The target is dihydroneopterin aldolase from Bdellovibrio sp.

Target sequence: MISQSLAPSIKQTLRIQDYEVWVHLGCTADEQAFTQPVHFTVELHFNQNVLGGQTDQLTDAIDYVELMALIKAQAMKGPFHLIERLNELVFNNLYQFLKLQKVTGTLKVEIKKIRVPVENLRNGVVFKCEATL

Starting nanobody, numbered sequentially along the chain: EVQLQESGGGLVQAGGSLRLSCAASGSTISTYNMGWYRQAPGKQREVVAVISSDGDTFYVDSVKGRFTISRDNAKNTVYLQMNSLKPEDTAVYYCNVAGRVRRRLVEWGKGTLVTVSS

Co-folded model of the target and the binder:
Amino acid sequence: MISQSLAPSIKQTLRIQDYEVWVHLGCTADEQAFTQPVHFTVELHFNQNVLGGQTDQLTDAIDYVELMALIKAQAMKGPFHLIERLNELVFNNLYQFLKLQKVTGTLKVEIKKIRVPVENLRNGVVFKCEATL
Amino acid sequence: EVQLQESGGGLVQAGGSLRLSCAASGSTISTYNMGWYRQAPGKQREVVAVISSDGDTFYVDSVKGRFTISRDNAKNTVYLQMNSLKPEDTAVYYCNVAGRVRRRLVEWGKGTLVTVSS
């Protein structure tokens, strides 16, 4: 028996990698007064429904430029003390926006603080929020 | 081809209200998620509010509780009621399809200017 129902199950992911935003973040007077860079990485792991071929019908893709604009808008509302707080606010905004768009899957949002004055730390400190849409 | 026409902007004192309208022509917008966007001088255009085809709404934090997005599909029109306006709300306001790319639908319109004086 030859089964043609064994086509691969394709998983699709949208990733925004290391979107840099300059924020008033941290606990020192200098960090509150002057901006520093943070990087946001967003992953959106789709449940099915984005698989398939092209047709004359509109293909419904997520506008990642709008996701980045939402991140920047929230980050500019600083100052913040903790990357955990900033990332939670960003995560909640993206989550609600994507829920309205009827996106289903898994949303992951990471923030990386680049400037951490700790010897031998090479790639900053990362905090991640994750939930099912 | 769909064309969007924004209207209802103007000069208003802080604390005041305005109602923006976005009339669509050429094709129906009832099946699309629609958004209001704004661009302040020297800044990038940003989303303000979105209304889905089912009527669900999303607002950015800076306008929650002050702005209300709505739609009238019979008139092919989207609205933004803006209350308790602040000088920070000063911008050109635009409407367009929200949240999705590869839209065939719409170039940006000219927008409608909202100026909020302190």

All structures here are computed, and every verdict on binding is a prediction from a modeled interface, not a measurement.

Problem: Is R100K/V101T, in the nanobody's CDR3, likely to hurt the interaction with the target?

Solution: Yes, it likely hurts badly, and no reliable complex emerges. In the parent sequence, Arg100 hydrogen-bonds to the backbone of target Asp60 and Gln101, while Val101 pairs backbones with target Ala61. Lysine keeps the charge but may be unable to bridge two sites as arginine does.

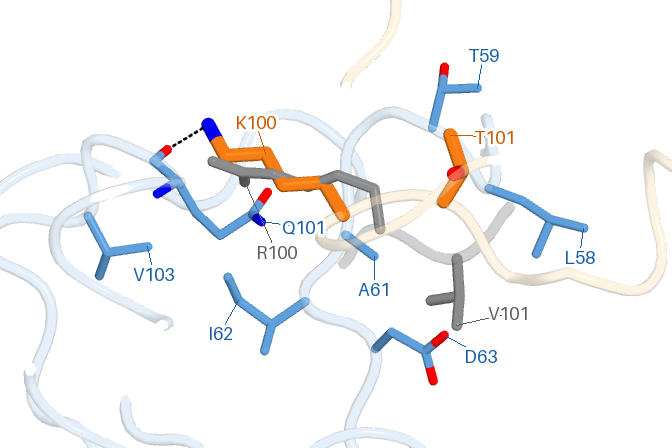
R100K/V101T near target Ala61, Asp63 and Gln101, with old side chains gray, new ones orange and target residues blue. These views use one predicted model apiece and draw its polar contacts as dashes; the description keeps to bonds found in a majority of the models.

Problem: Before G99L/R102P goes on the order sheet, is it predicted to hurt binding?

Solution: Yes, predicted binding suffers greatly, with no dependable pose. The binder's Gly99 uses its backbone to bond with target Asp63 and Glu66, while Arg102 only grazes target Leu58 and Thr59. Leucine may crowd that close approach, and proline may distort CDR3.

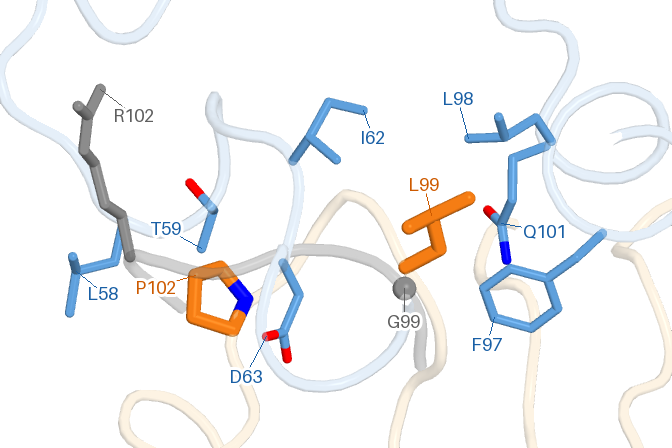
G99L/R102P near target Leu58, Thr59 and Asp63.

Problem: Would Y32D/V50T/S52T/F58L be expected to bind less well than the parent sequence?

Solution: Yes, far weaker binding is predicted, and the placement becomes uncertain. The parent's CDR2 residues Val50, Ser52 and Phe58 together cover target Leu70, Gln96, Phe97 and Leu100, while Tyr32 makes no lasting contact. A polar threonine at 50 may suit this greasy patch poorly, though four mutations share the blame.

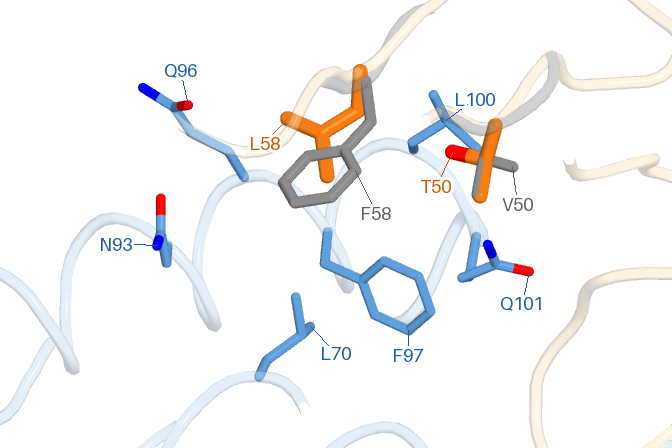
F58L and V50T, laid onto the parent's pose, near target Leu70, Phe97 and Leu100.

Problem: Does Y32K/R100K strengthen or weaken the modeled complex?

Solution: It weakens it severely, leaving no trustworthy pose. Since the binder's Tyr32 in CDR1 has no steady partner, suspicion falls again on replacing Arg100 and its bonds to the target backbone, although this step does not isolate that mutation.

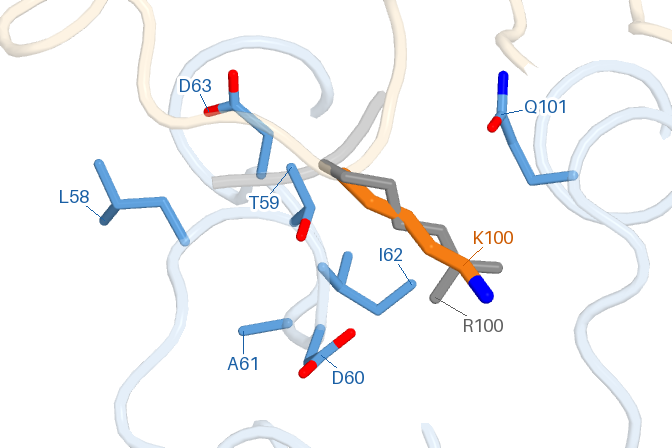
R100K near target Asp60, Ile62 and Gln101.

Problem: Compared with the parent sequence, does Y32W/G99L have improved predicted binding?

Solution: No, it declines sharply, and the nanobody finds no convincing position. G99L recurs with a different companion, strengthening the inference that the binder's backbone has little room for a side chain beside target Asp63 and Glu66.

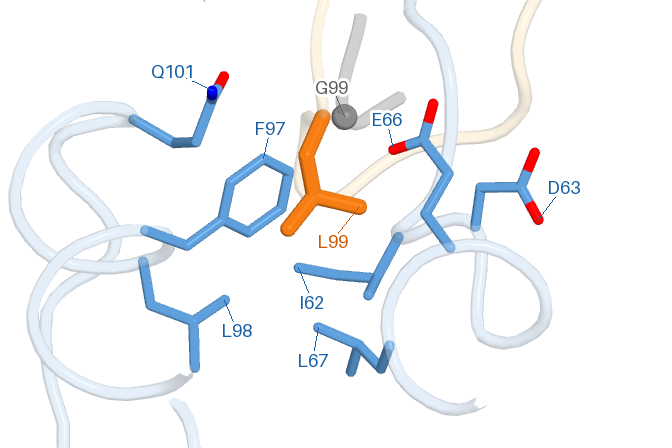
G99L near target Ile62, Asp63 and Glu66.

Problem: Would ordering S52N/F58M be expected to give a better binder?

Solution: Yes, a better binder is expected, and this becomes the parent sequence. In CDR2, Asn52 keeps serine's contact with target Leu100 and adds a hydrogen bond to its backbone, plausibly through the amide's longer reach. Flexible Met58 lies against target Asn93 and Gln96, where phenylalanine touched Leu70, Gln96 and Phe97. The binder's Asn33 also settles against target Gln101. Either mutation could drive the gain.

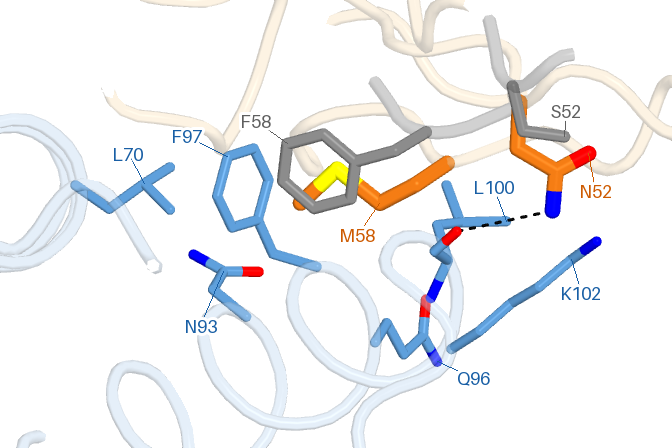
F58M and S52N near target Asn93, Gln96, Phe97 and Leu100.

Problem: Is V101A/L105R likely to hurt the interaction?

Solution: Yes, it likely hurts a great deal. The binder's smaller Ala101 adds a backbone bond to target Thr59 but gives up valine's packing on target Ala61 and Asp63. Arg105 finds no steady partner, where leucine brushed target Leu58. Binder Gly99, Arg100 and Arg104 lose links to target Glu66, Asp60 and Asp63, respectively, suggesting that CDR3 as a whole shifts.

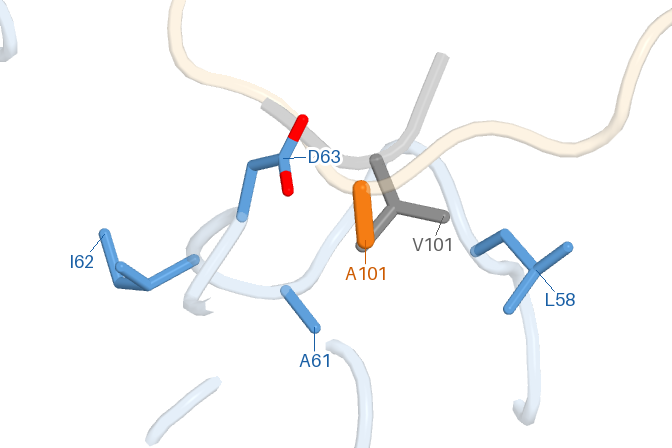
V101A near target Leu58, Ala61 and Asp63.

Problem: Before ordering G99E/V101A/R103K/L105M, should we expect it to hurt binding?

Solution: Yes, expected binding suffers heavily, and no credible complex forms. Glutamate at binder position 99 would bring bulk and negative charge beside target Asp63 and Glu66. The parent's Arg103 forms salt bridges with both acids, which lysine may not reproduce. The four effects cannot be separated.

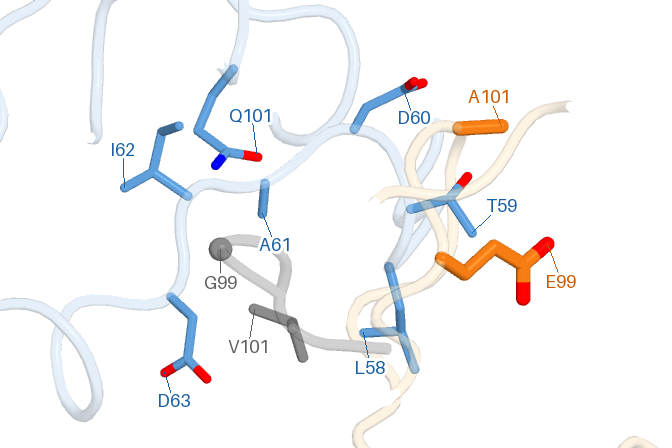
V101A and G99E, laid onto the parent's pose, near target Ala61, Ile62 and Asp63.

Problem: Is weaker binding expected from D54L/D56S/M58F/R102M?

Solution: Yes, much weaker binding is expected, with the pose unresolved. Leucine cannot make the salt bridge from binder Asp54 to target Lys102, and D56S removes the neighboring acid that might compensate. Replacing binder Arg102, which rests on target Thr59, may also matter. Phe58 is a less likely culprit, since the starting design accommodates it.

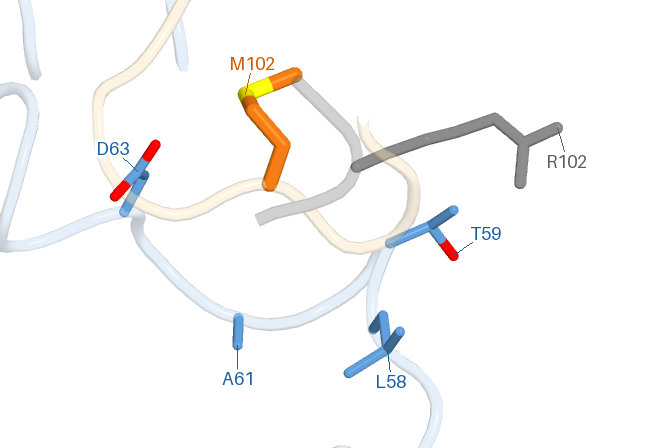
R102M, laid onto the parent's pose, near target Leu58 and Thr59.

Problem: Does G99I/R100S strengthen or weaken the predicted complex?

Solution: It weakens it drastically, and no reliable arrangement remains. Branched isoleucine probably crowds the binder's approach to target Asp63. Serine looks too short to replace Arg100, which lies along target Ile62 and reaches the backbone of Asp60 and Gln101.

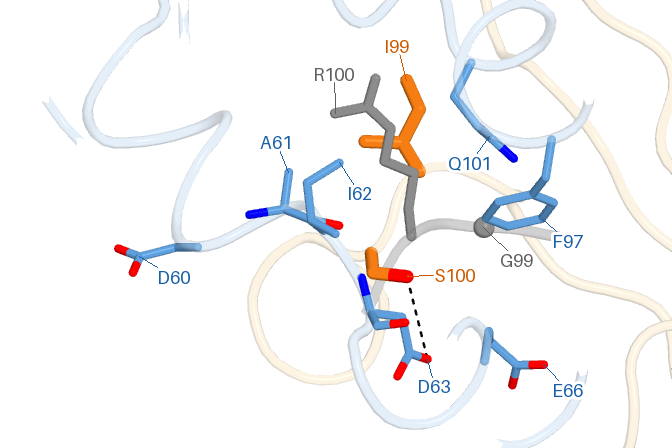
R100S and G99I near target Asp60, Ile62, Asp63 and Gln101.

Problem: Does N52S/V101R improve predicted binding over the parent sequence?

Solution: No, it declines. The binder's Arg101 adds a backbone bond to target Leu58 and contacts with target Ile62 and Tyr64, and binder Asp56 gains a salt bridge to target Lys102. However, Ser52 loses the hydrogen bond to target Leu100, and binder Arg100 releases target Asp60. Extra contacts need not mean a better fit, and the loss at 52 is consistent with asparagine being useful there.

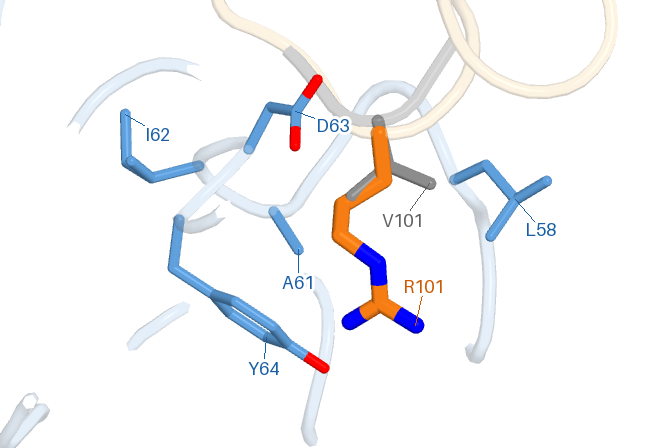
V101R near target Leu58, Ala61, Ile62, Asp63 and Tyr64.

Problem: Would ordering V101A/R102Y give a better predicted binder?

Solution: No, a far worse one, without a dependable pose. The parent's Val101 nestles against target Leu58, Ala61 and Asp63, and Arg102 against target Thr59. Trimming the valine may loosen CDR3 in this setting, but the contacts do not reveal which mutation is responsible.

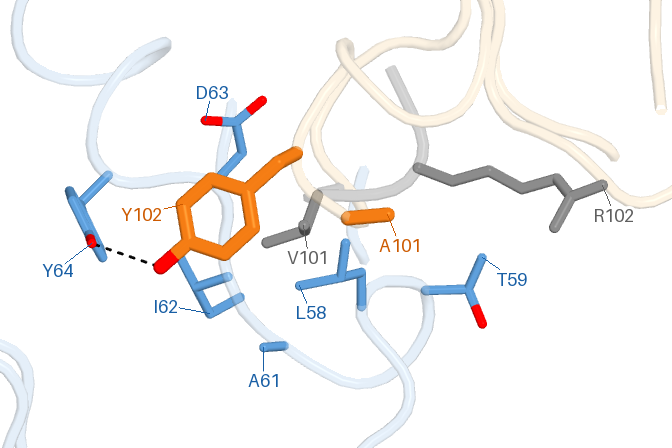
V101A/R102Y near target Leu58, Thr59, Ala61 and Asp63.

Problem: Is R102Y/L105R likely to hurt the interaction?

Solution: No, it should actually help, and both mutations are carried forward. The binder's Tyr102 packs on target Leu58 as well as Thr59, and both it and Val101 gain backbone bonds to Leu58. Arg105 also leans on that leucine, which Leu105 only skimmed. The ring and the long arginine stem plausibly steady this target loop, offsetting the lost bond from binder Arg100 to target Asp60. Each mutation fares badly when paired with V101A, so context evidently matters.

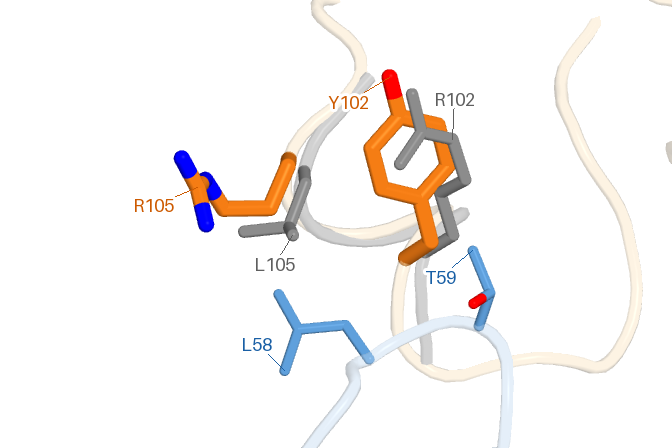
R102Y/L105R near target Leu58 and Thr59.

Problem: Before T57I/A98I joins the order, is it predicted to hurt binding?

Solution: Yes, predicted binding suffers severely, and the model cannot place the nanobody with confidence. The parent's Thr57 lies at the edge of target Leu100, and Ala98 just reaches target Glu66 and Gln101. Light contact need not mean spare room, and isoleucine at 98 may be too bulky and greasy for those polar neighbors.

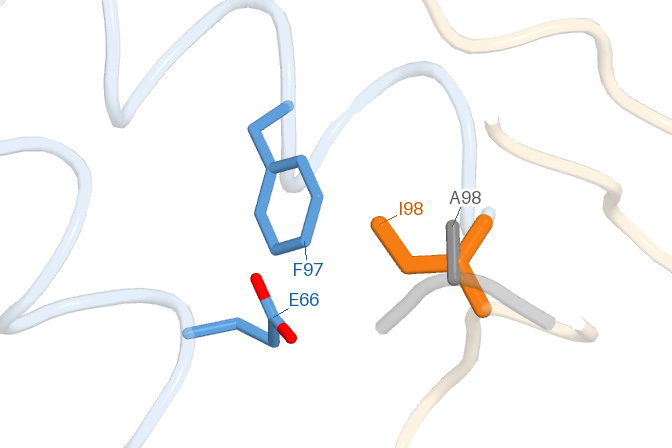
A98I near target Glu66 and Phe97.

Problem: Would N33A/D54N be expected to bind less well than the parent sequence?

Solution: Yes, far weaker binding is predicted, with no settled pose. Alanine removes the group through which binder Asn33 hydrogen-bonds to target Gln101. Asparagine keeps the shape of binder Asp54 but lacks the charge to pair with target Lys102. Either loss could be decisive.

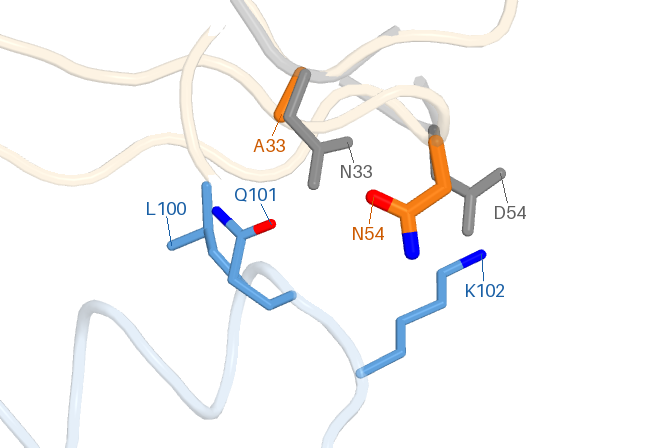
N33A/D54N, laid onto the parent's pose, near target Gln101 and Lys102.

Problem: Does N33D/Y102D strengthen or weaken the modeled complex?

Solution: It weakens it greatly, leaving the placement in doubt. Aspartate at binder position 102 removes the ring covering target Leu58 and Thr59, and at 33 it can no longer donate a side-chain hydrogen bond near target Gln101. Both add negative charge that target Asp60, Asp63 and Glu66 may repel.

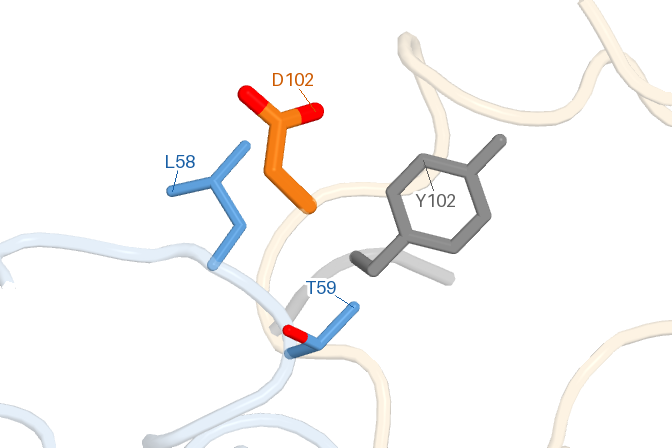
Y102D, laid onto the parent's pose, near target Leu58 and Thr59.

Problem: Compared with the parent sequence, does N33S/D56E/A98S/V101A have improved predicted binding?

Solution: Yes, it improves, and all four mutations are kept. The binder's Ser33 preserves the hydrogen bond to target Gln101. Longer Glu56 reaches target Lys102 for a salt bridge, where aspartate only brushed target Leu100. Ser98 adds a hydrogen bond to target Glu66. Ala101 loses packing on target Ala61 and Asp63 but keeps its backbone bonds to Leu58 and Ala61. Given its earlier results, alanine may merely be tolerated now that Tyr102 and Arg105 support CDR3.

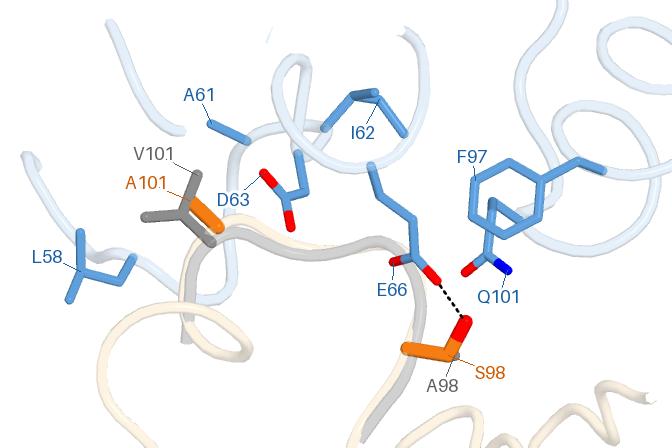
V101A and A98S near target Leu58, Ala61, Asp63 and Glu66.

This last variant is the best overall and is predicted to bind far better than the start, with a confidently modeled interface. It carries N33S/S52N/D56E/F58M/A98S/V101A/R102Y/L105R.

Final sequence: EVQLQESGGGLVQAGGSLRLSCAASGSTISTYSMGWYRQAPGKQREVVAVINSDGETMYVDSVKGRFTISRDNAKNTVYLQMNSLKPEDTAVYYCNVSGRAYRRRVEWGKGTLVTVSS

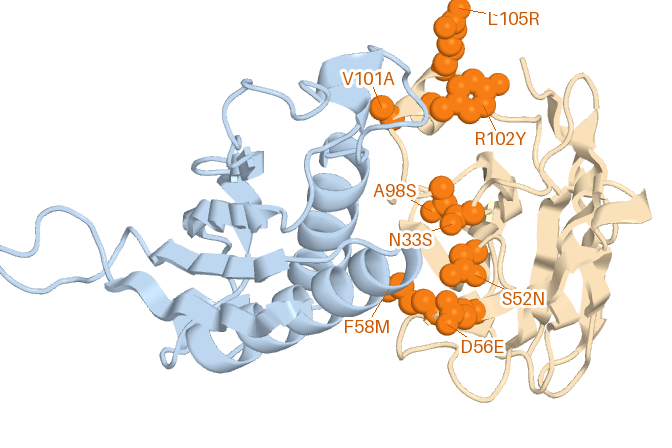
The final complex, with the target pale blue, the binder pale orange and side chains that differ from the start as orange spheres.

The predictions favor a CDR3 that pairs its backbone with target Leu58, Ala61 and Asp63. That means glycine at binder position 99, arginine at 100, a small nonpolar residue at 101, and Tyr102 with Arg105 covering target Leu58. Target Asp63 and Glu66 are met by binder Arg103 and Arg104, with hydrogen bonds to Glu66 from Ser98 and framework Tyr37.

On the target's helices, the favored designs set binder Val47, Val50 and Met58 against the patch formed by Leu70, Phe97 and Leu100. They also offer Asn52 to the backbone of target Leu100, a neutral hydrogen-bonding side chain at 33 to target Gln101, and acids at 54 and 56 to target Lys102.

Because mutations always come in groups, these individual preferences are inferences. The predictions argue against bulk at binder positions 98 and 99, replacing Arg100, neutralizing Asp54, adding acids near the target's acidic loop, and trimming Val101 without support from the rest of CDR3.